The target is a TNase-like domain-containing protein: MIVNVQPYNAIVVGKGYKCVSKFVFDGDTLKLDFKGFEFTARLQWIDTPETQNFKKSTEPAMLKHWAWAERAKTALMDLVYQKSIIAVPLEKDRFDRWVCDCYINRISAANNIQIQLCKAGLAVSYLPFGRHDFINRELVLLRGVITETANANRKKIGIWSEPNFILPADFKKLPYPSKPENQN

The starting binder is a nanobody, numbered sequentially along its chain: QWQLVESGGGLVQAGGSLRLSCTASGRTYYINAMGWYRQTAGNEREWVAYINYEGSTDYADSVKGRFTISRDNAKNTVYLQMNSLKPEDTAVYYCAAGSGSDLSPELWKETASWGQGTPVTVSS

This is the structural model for those sequences.
């Protein structure tokens, strides 16, 4: 049997690709399939709570963070289950993941996965440093994730309802939260 | 939800080997971790091994070095290769699957879905 070369080497940055979801790793990372080519997509400009990844703890703050990670993961699973996903790949990161903007069915703010997770209080937006070259689609997305994160915080939706919740960026800095093989 | 079907159990002499299989069907998209428990009469189910979607594994101390868990994500199938079997490995082996990312064996036992079990008998 001749092993076929995967078509991913034809991926054009910024072009939308019609995919299906194969697996959800956590609230901001999933495996997508485009015409038989599988790749890991990392949702741009958001962070979700970090999954436990076999770590054990009795600390209430750790347990609470992991519980919200499972809720964020489940929400992403429900959004993408049996759906057509338009993935817009932007760059590969150092973990061999495609940084992507992802949309259910068609490209729009209403169908953007990152905005919906922020709106549900399951993701936190973060600002891109040093970029000044955003196209209109990216500006709409950036405004959306920032606005909906702020709205969820003000309304105490999702993680923002949790007293003393450790935000994803701060949680990643803790000395215990993950093992090297499963770290993101 | 999903259904789990085990196979590969049977009678084997001490020092022998068996390979258990478990295939999931149904709403398998939501499965993350798969694994094995075992149970002897009158006792609670004992965790044996589990493996997550990414291939990370963990084993009970009593089987470490003798048992190997693996999975084929495309087939939604988990395998347990059991080598150097001992009479104390005699039990009904249950496949388990859960949607949790990485759960302790104790929590996973309470939250996982189970197969119907496959008996393994190790004779001396």
């Amino acid at each position: 049997m001749i092993v076929n070369v995967q078509p991913y080497n034809a991926i054009v940055v910024g072009k939308g690709y019609k995919c299906v979801s194969k697996f959800v790793f956590d609230g901001d990372t999933l495996k997508l399939d485009f015409k038989g080519f599988e790749f890991t997509a990392r949702l741009q400009w958001i962070d979700t709570p970090e999954t436990q990844n076999f770590k054990k703890s009795t600390e209430p703050a750790m347990l609470k963070h992991w519980a919200w990670a499972e809720r964020a993961k489940t929400a992403l699973m429900d959004l993408v289950y049996q759906k057509s996903i338009i993935a817009v790949p932007l760059e590969k990161d150092r973990f061999d993941r495609w940084v992507c903007d992802c949309y259910i069915n068609r490209i729009s703010a209403a169908n953007n996965i990152q905005i919906q997770l922020c709106k549900a209080g399951l993701a936190v937006s973060y600002l891109p440093f040093g970029r000044h070259d955003f196209i209109n689609r990216e500006l709409v997305l950036l405004r959306g994730v920032i606005t909906e994160t702020a709205n969820a915080n003000r309304k105490k939706i999702g993680i923002w309802s949790e007293p003393n919740f450790i935000l994803p960026a701060d949680f990643k800095k803790l000395p215990y939260p993950s093992k090297p093989e499963n770290q993101n | 939800q999903w259904q789990l079907v085990e196979s590969g159990g049977g009678l084997v002499q001490a020092g022998g080997s068996l390979r258990l299989s478990c295939t999931a069907s149904g709403r398998t998209y939501y499965i993350n971790a798969m694994g094995w428990y075992r149970q002897t009469a009158g006792n609670e189910r004992e965790w044996v091994a589990y493996i997550n979607y990414e291939g990370s594994t963990d084993y009970a101390d009593s089987v470490k070095g003798r048992f190997t868990i693996s999975r084929d994500n495309a087939k939604n199938t988990v395998y347990l290769q059991m080598n150097s079997l001992k009479p104390e490995d005699t039990a009904v082996y249950y496949c388990a699957a859960g949607s949790g990312s990485d759960l302790s064996p104790e929590l996973w036992k309470e939250t996982a879905s189970w197969g119907q079990g496959t008996p393994v008998t190790v004779s001396s």

Every structure and every change in binding described here is predicted, not measured.

Round 1 tries Tyr29Phe in the binder's CDR1, and the predicted effect on binding is a large improvement. The starting nanobody cannot be placed reliably, whereas Phe29 settles against target Ser21, Lys22, Val24, Met77, Val80 and Tyr81. Only a hydroxyl has gone, so this largely nonpolar patch probably accommodates the bare ring more easily. This variant becomes the working design.

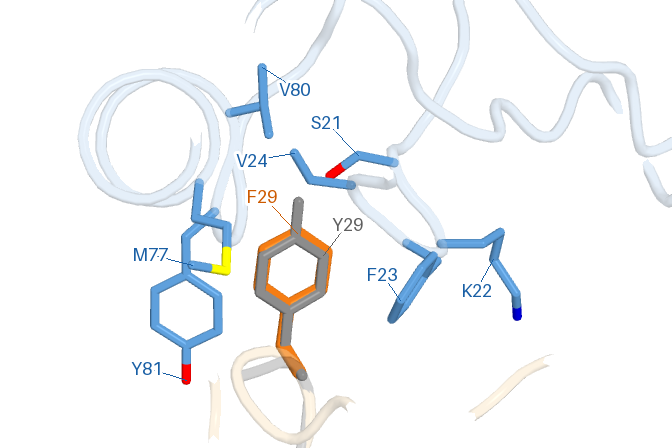
Tyr29Phe, with the old side chain gray, the new one orange, and target residues, including Val24, Met77 and Tyr81, blue. Throughout, dashed lines are the polar contacts of just the one model drawn; the text counts only contacts that most of the models share.

In round 2, the CDR3 variant Ser101Glu is expected to lose much of its affinity. Ser101 lies against target Thr51 and hydrogen-bonds to Glu70 and Lys73, while the variant has no dependable binding mode. A longer, negative side chain would plausibly crowd the site and repel Glu70. Serine stays.

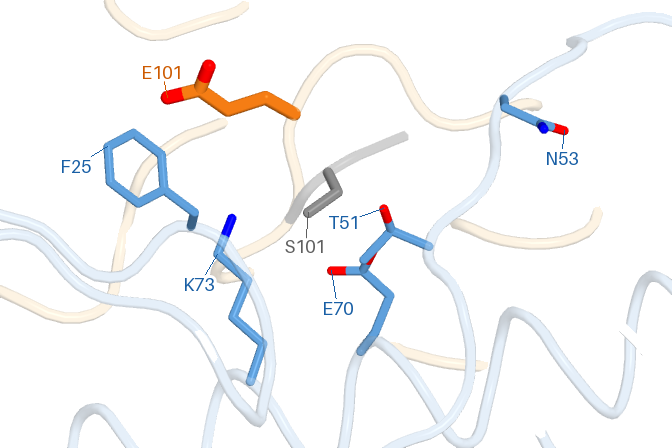
Ser101Glu beside target Thr51, Glu70 and Lys73.

With Phe29Tyr + Tyr30Asn in round 3, the modelled complex seems far more loosely bound. Phe29 had occupied its nonpolar patch, and its CDR1 neighbor Tyr30 had touched target Met77 and Tyr81 and hydrogen-bonded to Asp78. Now the placement becomes uncertain. Round 1 makes the restored hydroxyl at 29 a suspect, but this pair does not separate the two substitutions, and neither is kept.

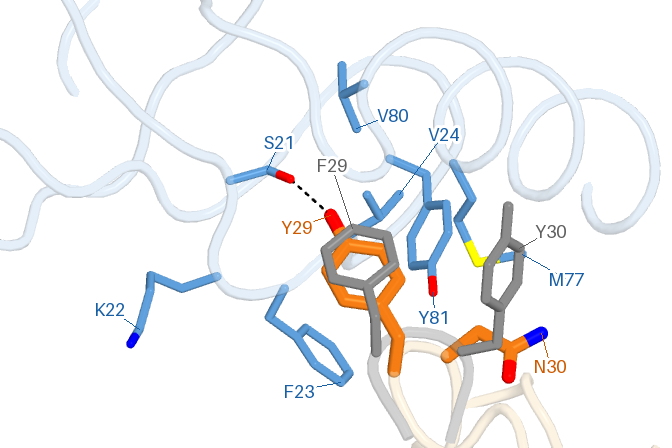
Phe29Tyr + Tyr30Asn near target Val24, Met77 and Tyr81.

Round 4 brings Asn32Asp + Asp102Asn, and the computed effect, judged against the working design, is an improvement. In CDR1, residue 32 stays against target Phe23 and gains a salt bridge to Lys73, although binder Ser101 loses its hydrogen bond to that lysine. In CDR3, residue 102 shifts from target Gln52 to Asn53. The new charge pair is an attractive explanation, but the credit belongs to the substitutions jointly, and both are carried forward.

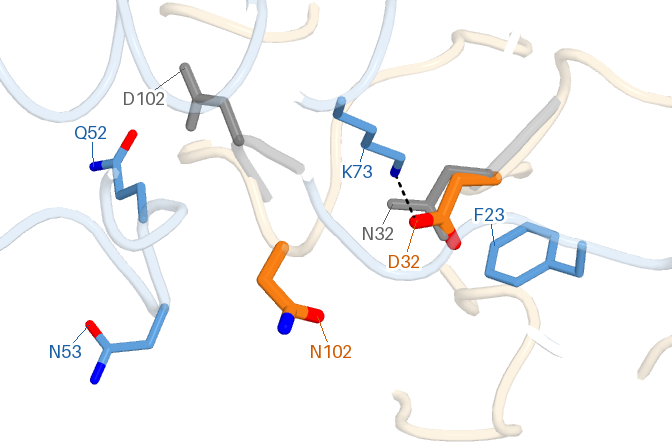
Asn32Asp + Asp102Asn with target Phe23, Gln52, Asn53 and Lys73, the old binder superposed on the new pose.

The Tyr53Met + Asn102Ser variant of round 5 is predicted to lose a great deal of affinity. Tyr53, in CDR2, had rested on target Phe23, and binder Asn102 on target Asn53; with both replaced, no convincing complex emerges. Losing the aromatic contact may matter, though either change could be responsible. Both are dropped.

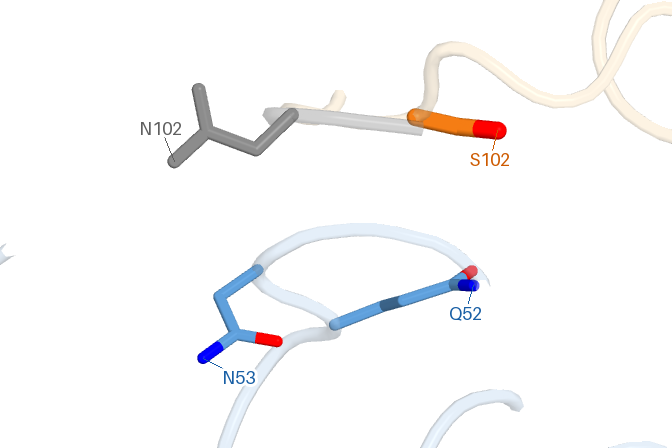
Asn102Ser near target Gln52 and Asn53, the variant superposed on the earlier pose.

With Tyr30Asn alone in round 6, the modelled complex seems more tightly bound. Residue 30 gives up target Asp78 and Tyr81, keeps Met77, and now meets Phe23 and Val24, hydrogen-bonding to the Val24 backbone. A short amide appears well suited to the main chain of this strand. Binder Phe29 loses touch with Lys22 and Val24, but Tyr53 reaches target Phe25, Ser99 reaches Met77, and Ser101 recovers its bond to Lys73. Asn30 joins the working design. This points further toward Tyr29 as the trouble in round 3, although the background has changed since.

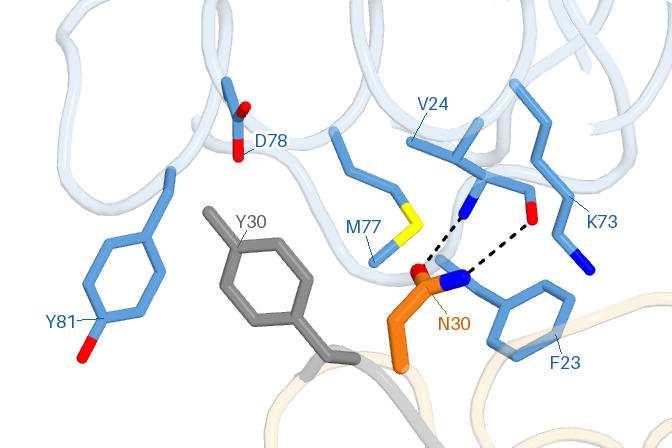
Tyr30Asn among target Phe23, Val24, Met77, Asp78 and Tyr81.

Round 7 tests Tyr53Trp, and the effect is a reduction in predicted binding. Tryptophan still lies on target Phe23 and Phe25 and touches Lys31, but lacks tyrosine's hydrogen bond to that lysine. The larger ring apparently does not make up for it, so tyrosine remains.

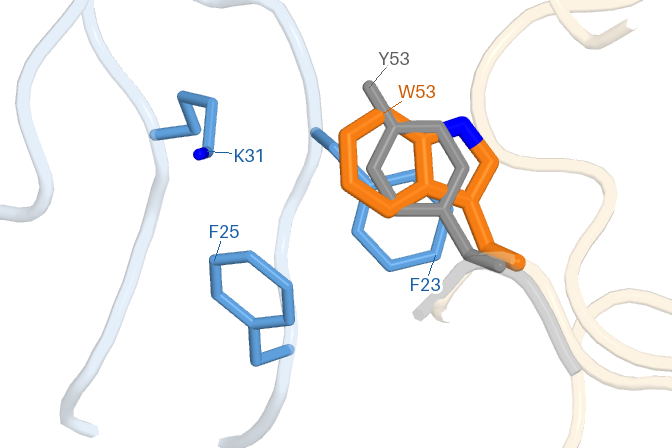
Tyr53Trp with target Phe23, Phe25 and Lys31.

In round 8, the CDR3 variant Ser99Glu is expected to lose affinity. Either residue touches target Met77 and bonds to Lys73 through its own backbone. The visible loss is elsewhere, in the hydrogen bond from binder Tyr53 to target Lys31, which suggests that the bigger side chain disturbs the overall fit. Serine is retained.

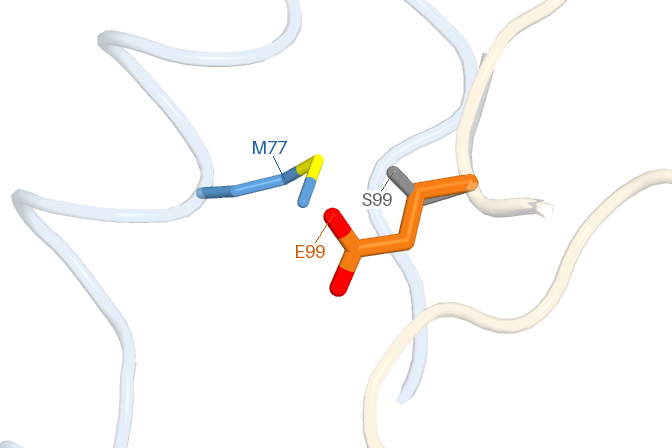
Ser99Glu next to target Met77.

With Tyr53Val in round 9, the computed complex seems more loosely bound. Valine keeps target Phe23 but reaches neither Phe25 nor Lys31. Binder Ser101 also loses a hydrogen bond to target Glu70, while binder Arg27 gains one to Tyr81. Taken with the tryptophan result, this suggests that position 53 benefits from both ring and hydroxyl, and the working design is unchanged.

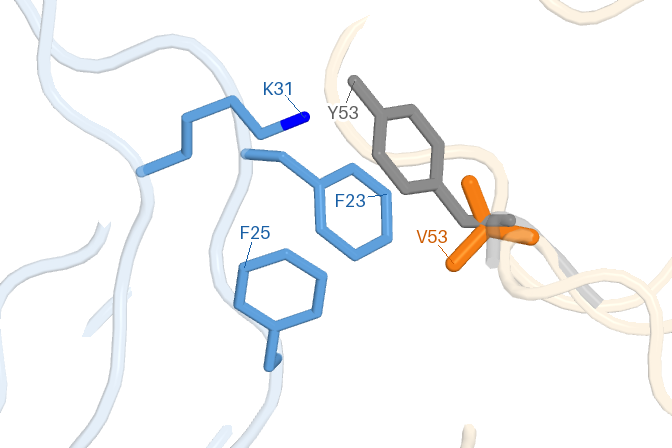
Tyr53Val with target Phe23, Phe25 and Lys31.

Round 10 combines Ile31Val + Tyr53Trp, and the predicted effect is a large reduction in binding. Ile31, in CDR1, only grazes target Phe23, and Tyr53 engages Phe23, Phe25 and Lys31; the variant cannot be positioned with any certainty. Tryptophan alone costs less, so Ile31 may help to shape its loop, though its slim target contact does not explain the difference. The pair is set aside.

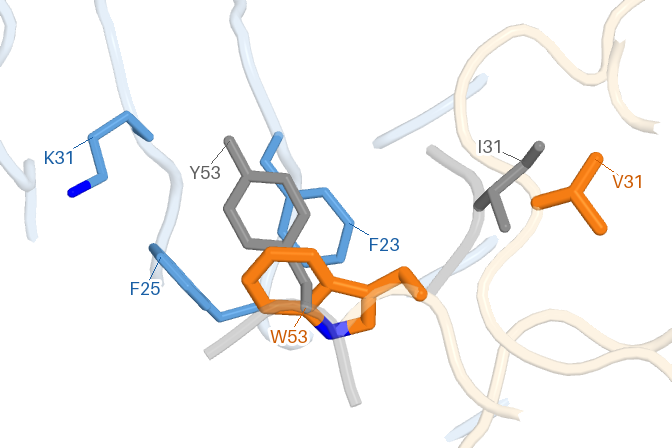
Ile31Val + Tyr53Trp near target Phe23, Phe25 and Lys31.

The Ser99Val variant of round 11 is predicted to lose affinity. The backbone bond to target Lys73 and the contact with Met77 both persist, so the contacts offer no explanation. Since glutamate also falls short, the loop may simply prefer a small residue here. Ser99 stays.

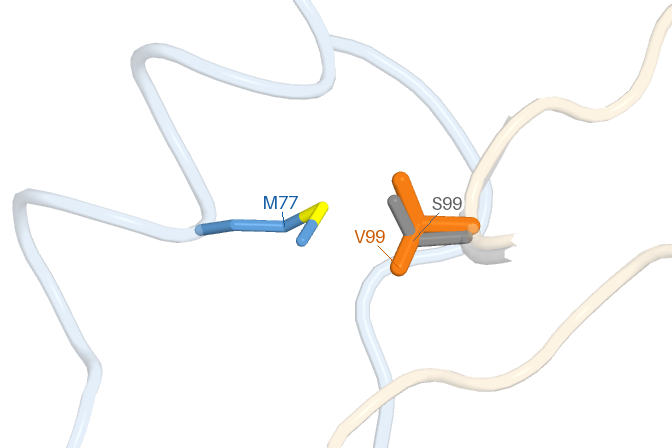
Ser99Val next to target Met77.

With Asn30Leu in round 12, the modelled complex seems much more loosely bound. Asn30 had fitted against target Phe23, Val24 and Met77, and the variant finds no well-defined seat. Leucine is similar in size, but its side chain cannot hydrogen-bond to the Val24 backbone, which is the likely cost. Asparagine is kept.

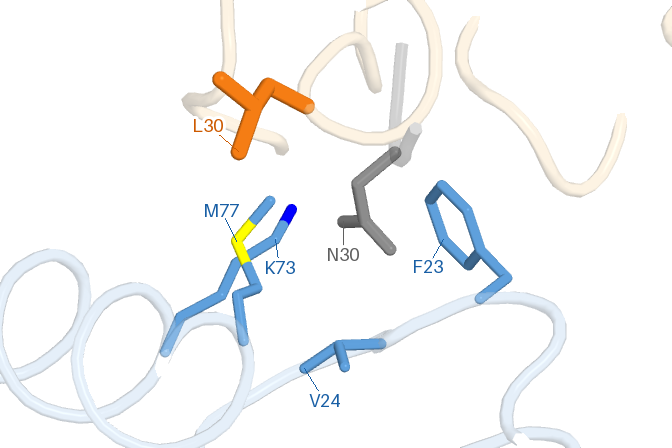
Asn30Leu among target Phe23, Val24, Lys73 and Met77.

Round 13 introduces Phe29Val, and the computed effect on binding is a steep reduction. In the working design Phe29 spans target Ser21, Met77 and Tyr81, whereas valine touches only Tyr81. It is presumably too short to fill the patch, and it is not adopted.

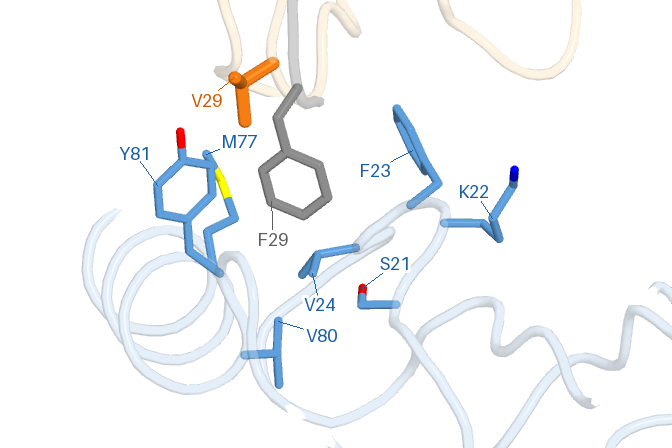
Phe29Val facing target Ser21, Met77 and Tyr81.

In round 14, the Asn30Ser + Leu103Arg variant is expected to lose affinity heavily. Asn30 had bonded to the backbone of target Val24, while Leu103, in CDR3, had leaned on target Phe54 and paired main chain to main chain with Asn53. No trustworthy arrangement remains. Serine may be too short for its bond, or arginine a poor substitute for a compact hydrophobe; the effects cannot be separated, and both substitutions are discarded.

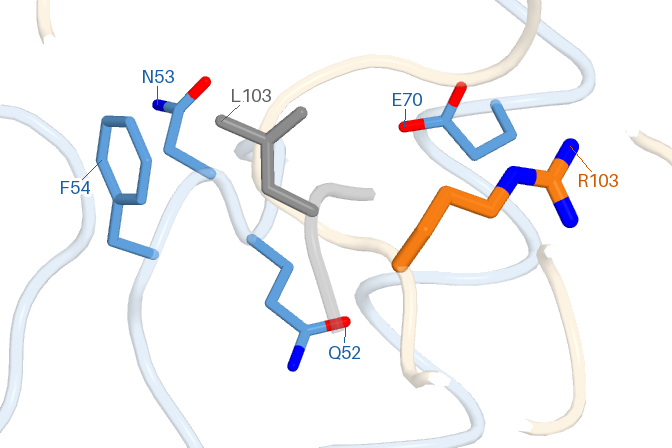
Leu103Arg near target Asn53 and Phe54, the variant superposed on the earlier pose.

With Phe29Ile in round 15, the predicted complex seems far more loosely bound. The ring's contacts with target Ser21, Met77 and Tyr81 give way to an unresolved binding mode. As with valine, hydrophobicity alone appears insufficient without phenylalanine's reach and flat shape. Phe29 remains.

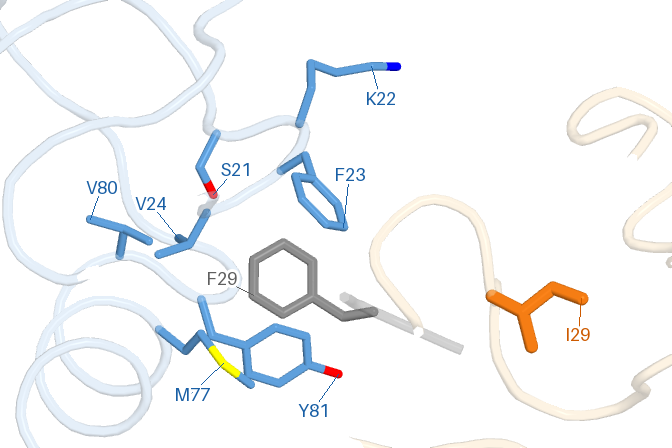
Phe29Ile near target Ser21, Met77 and Tyr81, the variant superposed on the earlier pose.

Round 16 tries Arg27Thr in CDR1, and the predicted effect on binding is a reduction. Arginine lies against target Tyr81, which threonine scarcely reaches, and binder Ser101 loses its hydrogen bond to target Lys73. The long side chain probably supplies useful packing surface, and arginine stays.

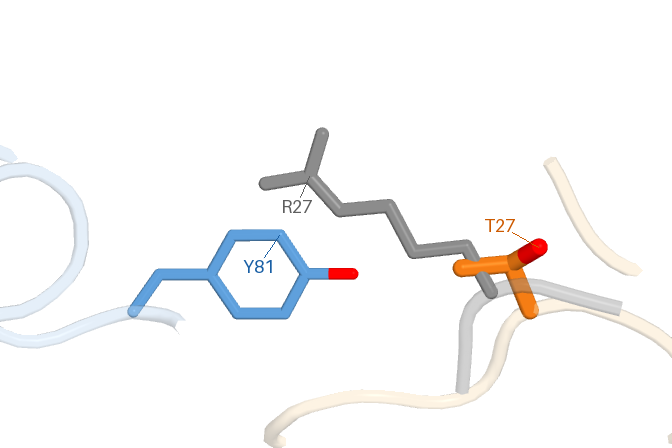
Arg27Thr beside target Tyr81.

The highest-ranked variant of the series carries Tyr29Phe + Tyr30Asn + Asn32Asp + Asp102Asn. Its interface is modelled with confidence, and it is predicted to bind far better than the start.

Its sequence is: QWQLVESGGGLVQAGGSLRLSCTASGRTFNIDAMGWYRQTAGNEREWVAYINYEGSTDYADSVKGRFTISRDNAKNTVYLQMNSLKPEDTAVYYCAAGSGSNLSPELWKETASWGQGTPVTVSS

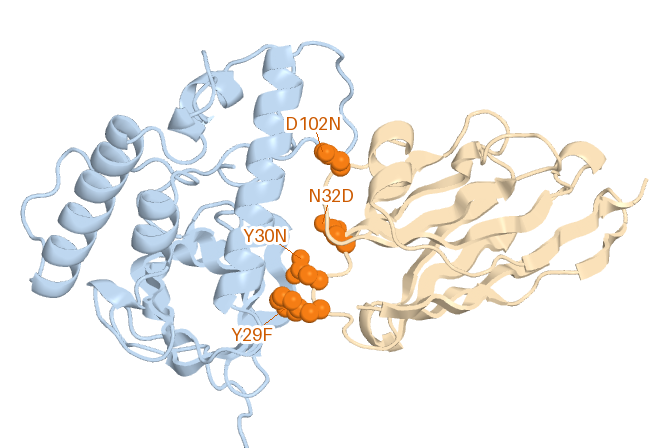
The whole final complex, with the target pale blue, the binder pale orange, and side chains that differ from the start as orange spheres.

Against this target, the predictions favor a CDR1 with phenylalanine at 29 to span target Ser21, Met77 and Tyr81, asparagine at 30 to bond to the Val24 backbone, and arginine's long side chain at 27 against Tyr81. Binder Asp32 and Asn102 are favored as a pair, the first forming a salt bridge with target Lys73 and the second resting on Gln52 in the final model. In CDR2, tyrosine at 53 offers a ring for target Phe23 and Phe25 and a hydroxyl for Lys31. In CDR3, the models prefer small serines at 99 and 101 against the target helix bearing Glu70 and Lys73, and they retain Leu103 against target Phe54, though it is never varied alone.

The predictions argue against a hydroxyl or a branched aliphatic residue at binder position 29, leucine at 30, tryptophan or valine at 53, extra bulk at 99, and glutamate at 101 beside the target's own Glu70.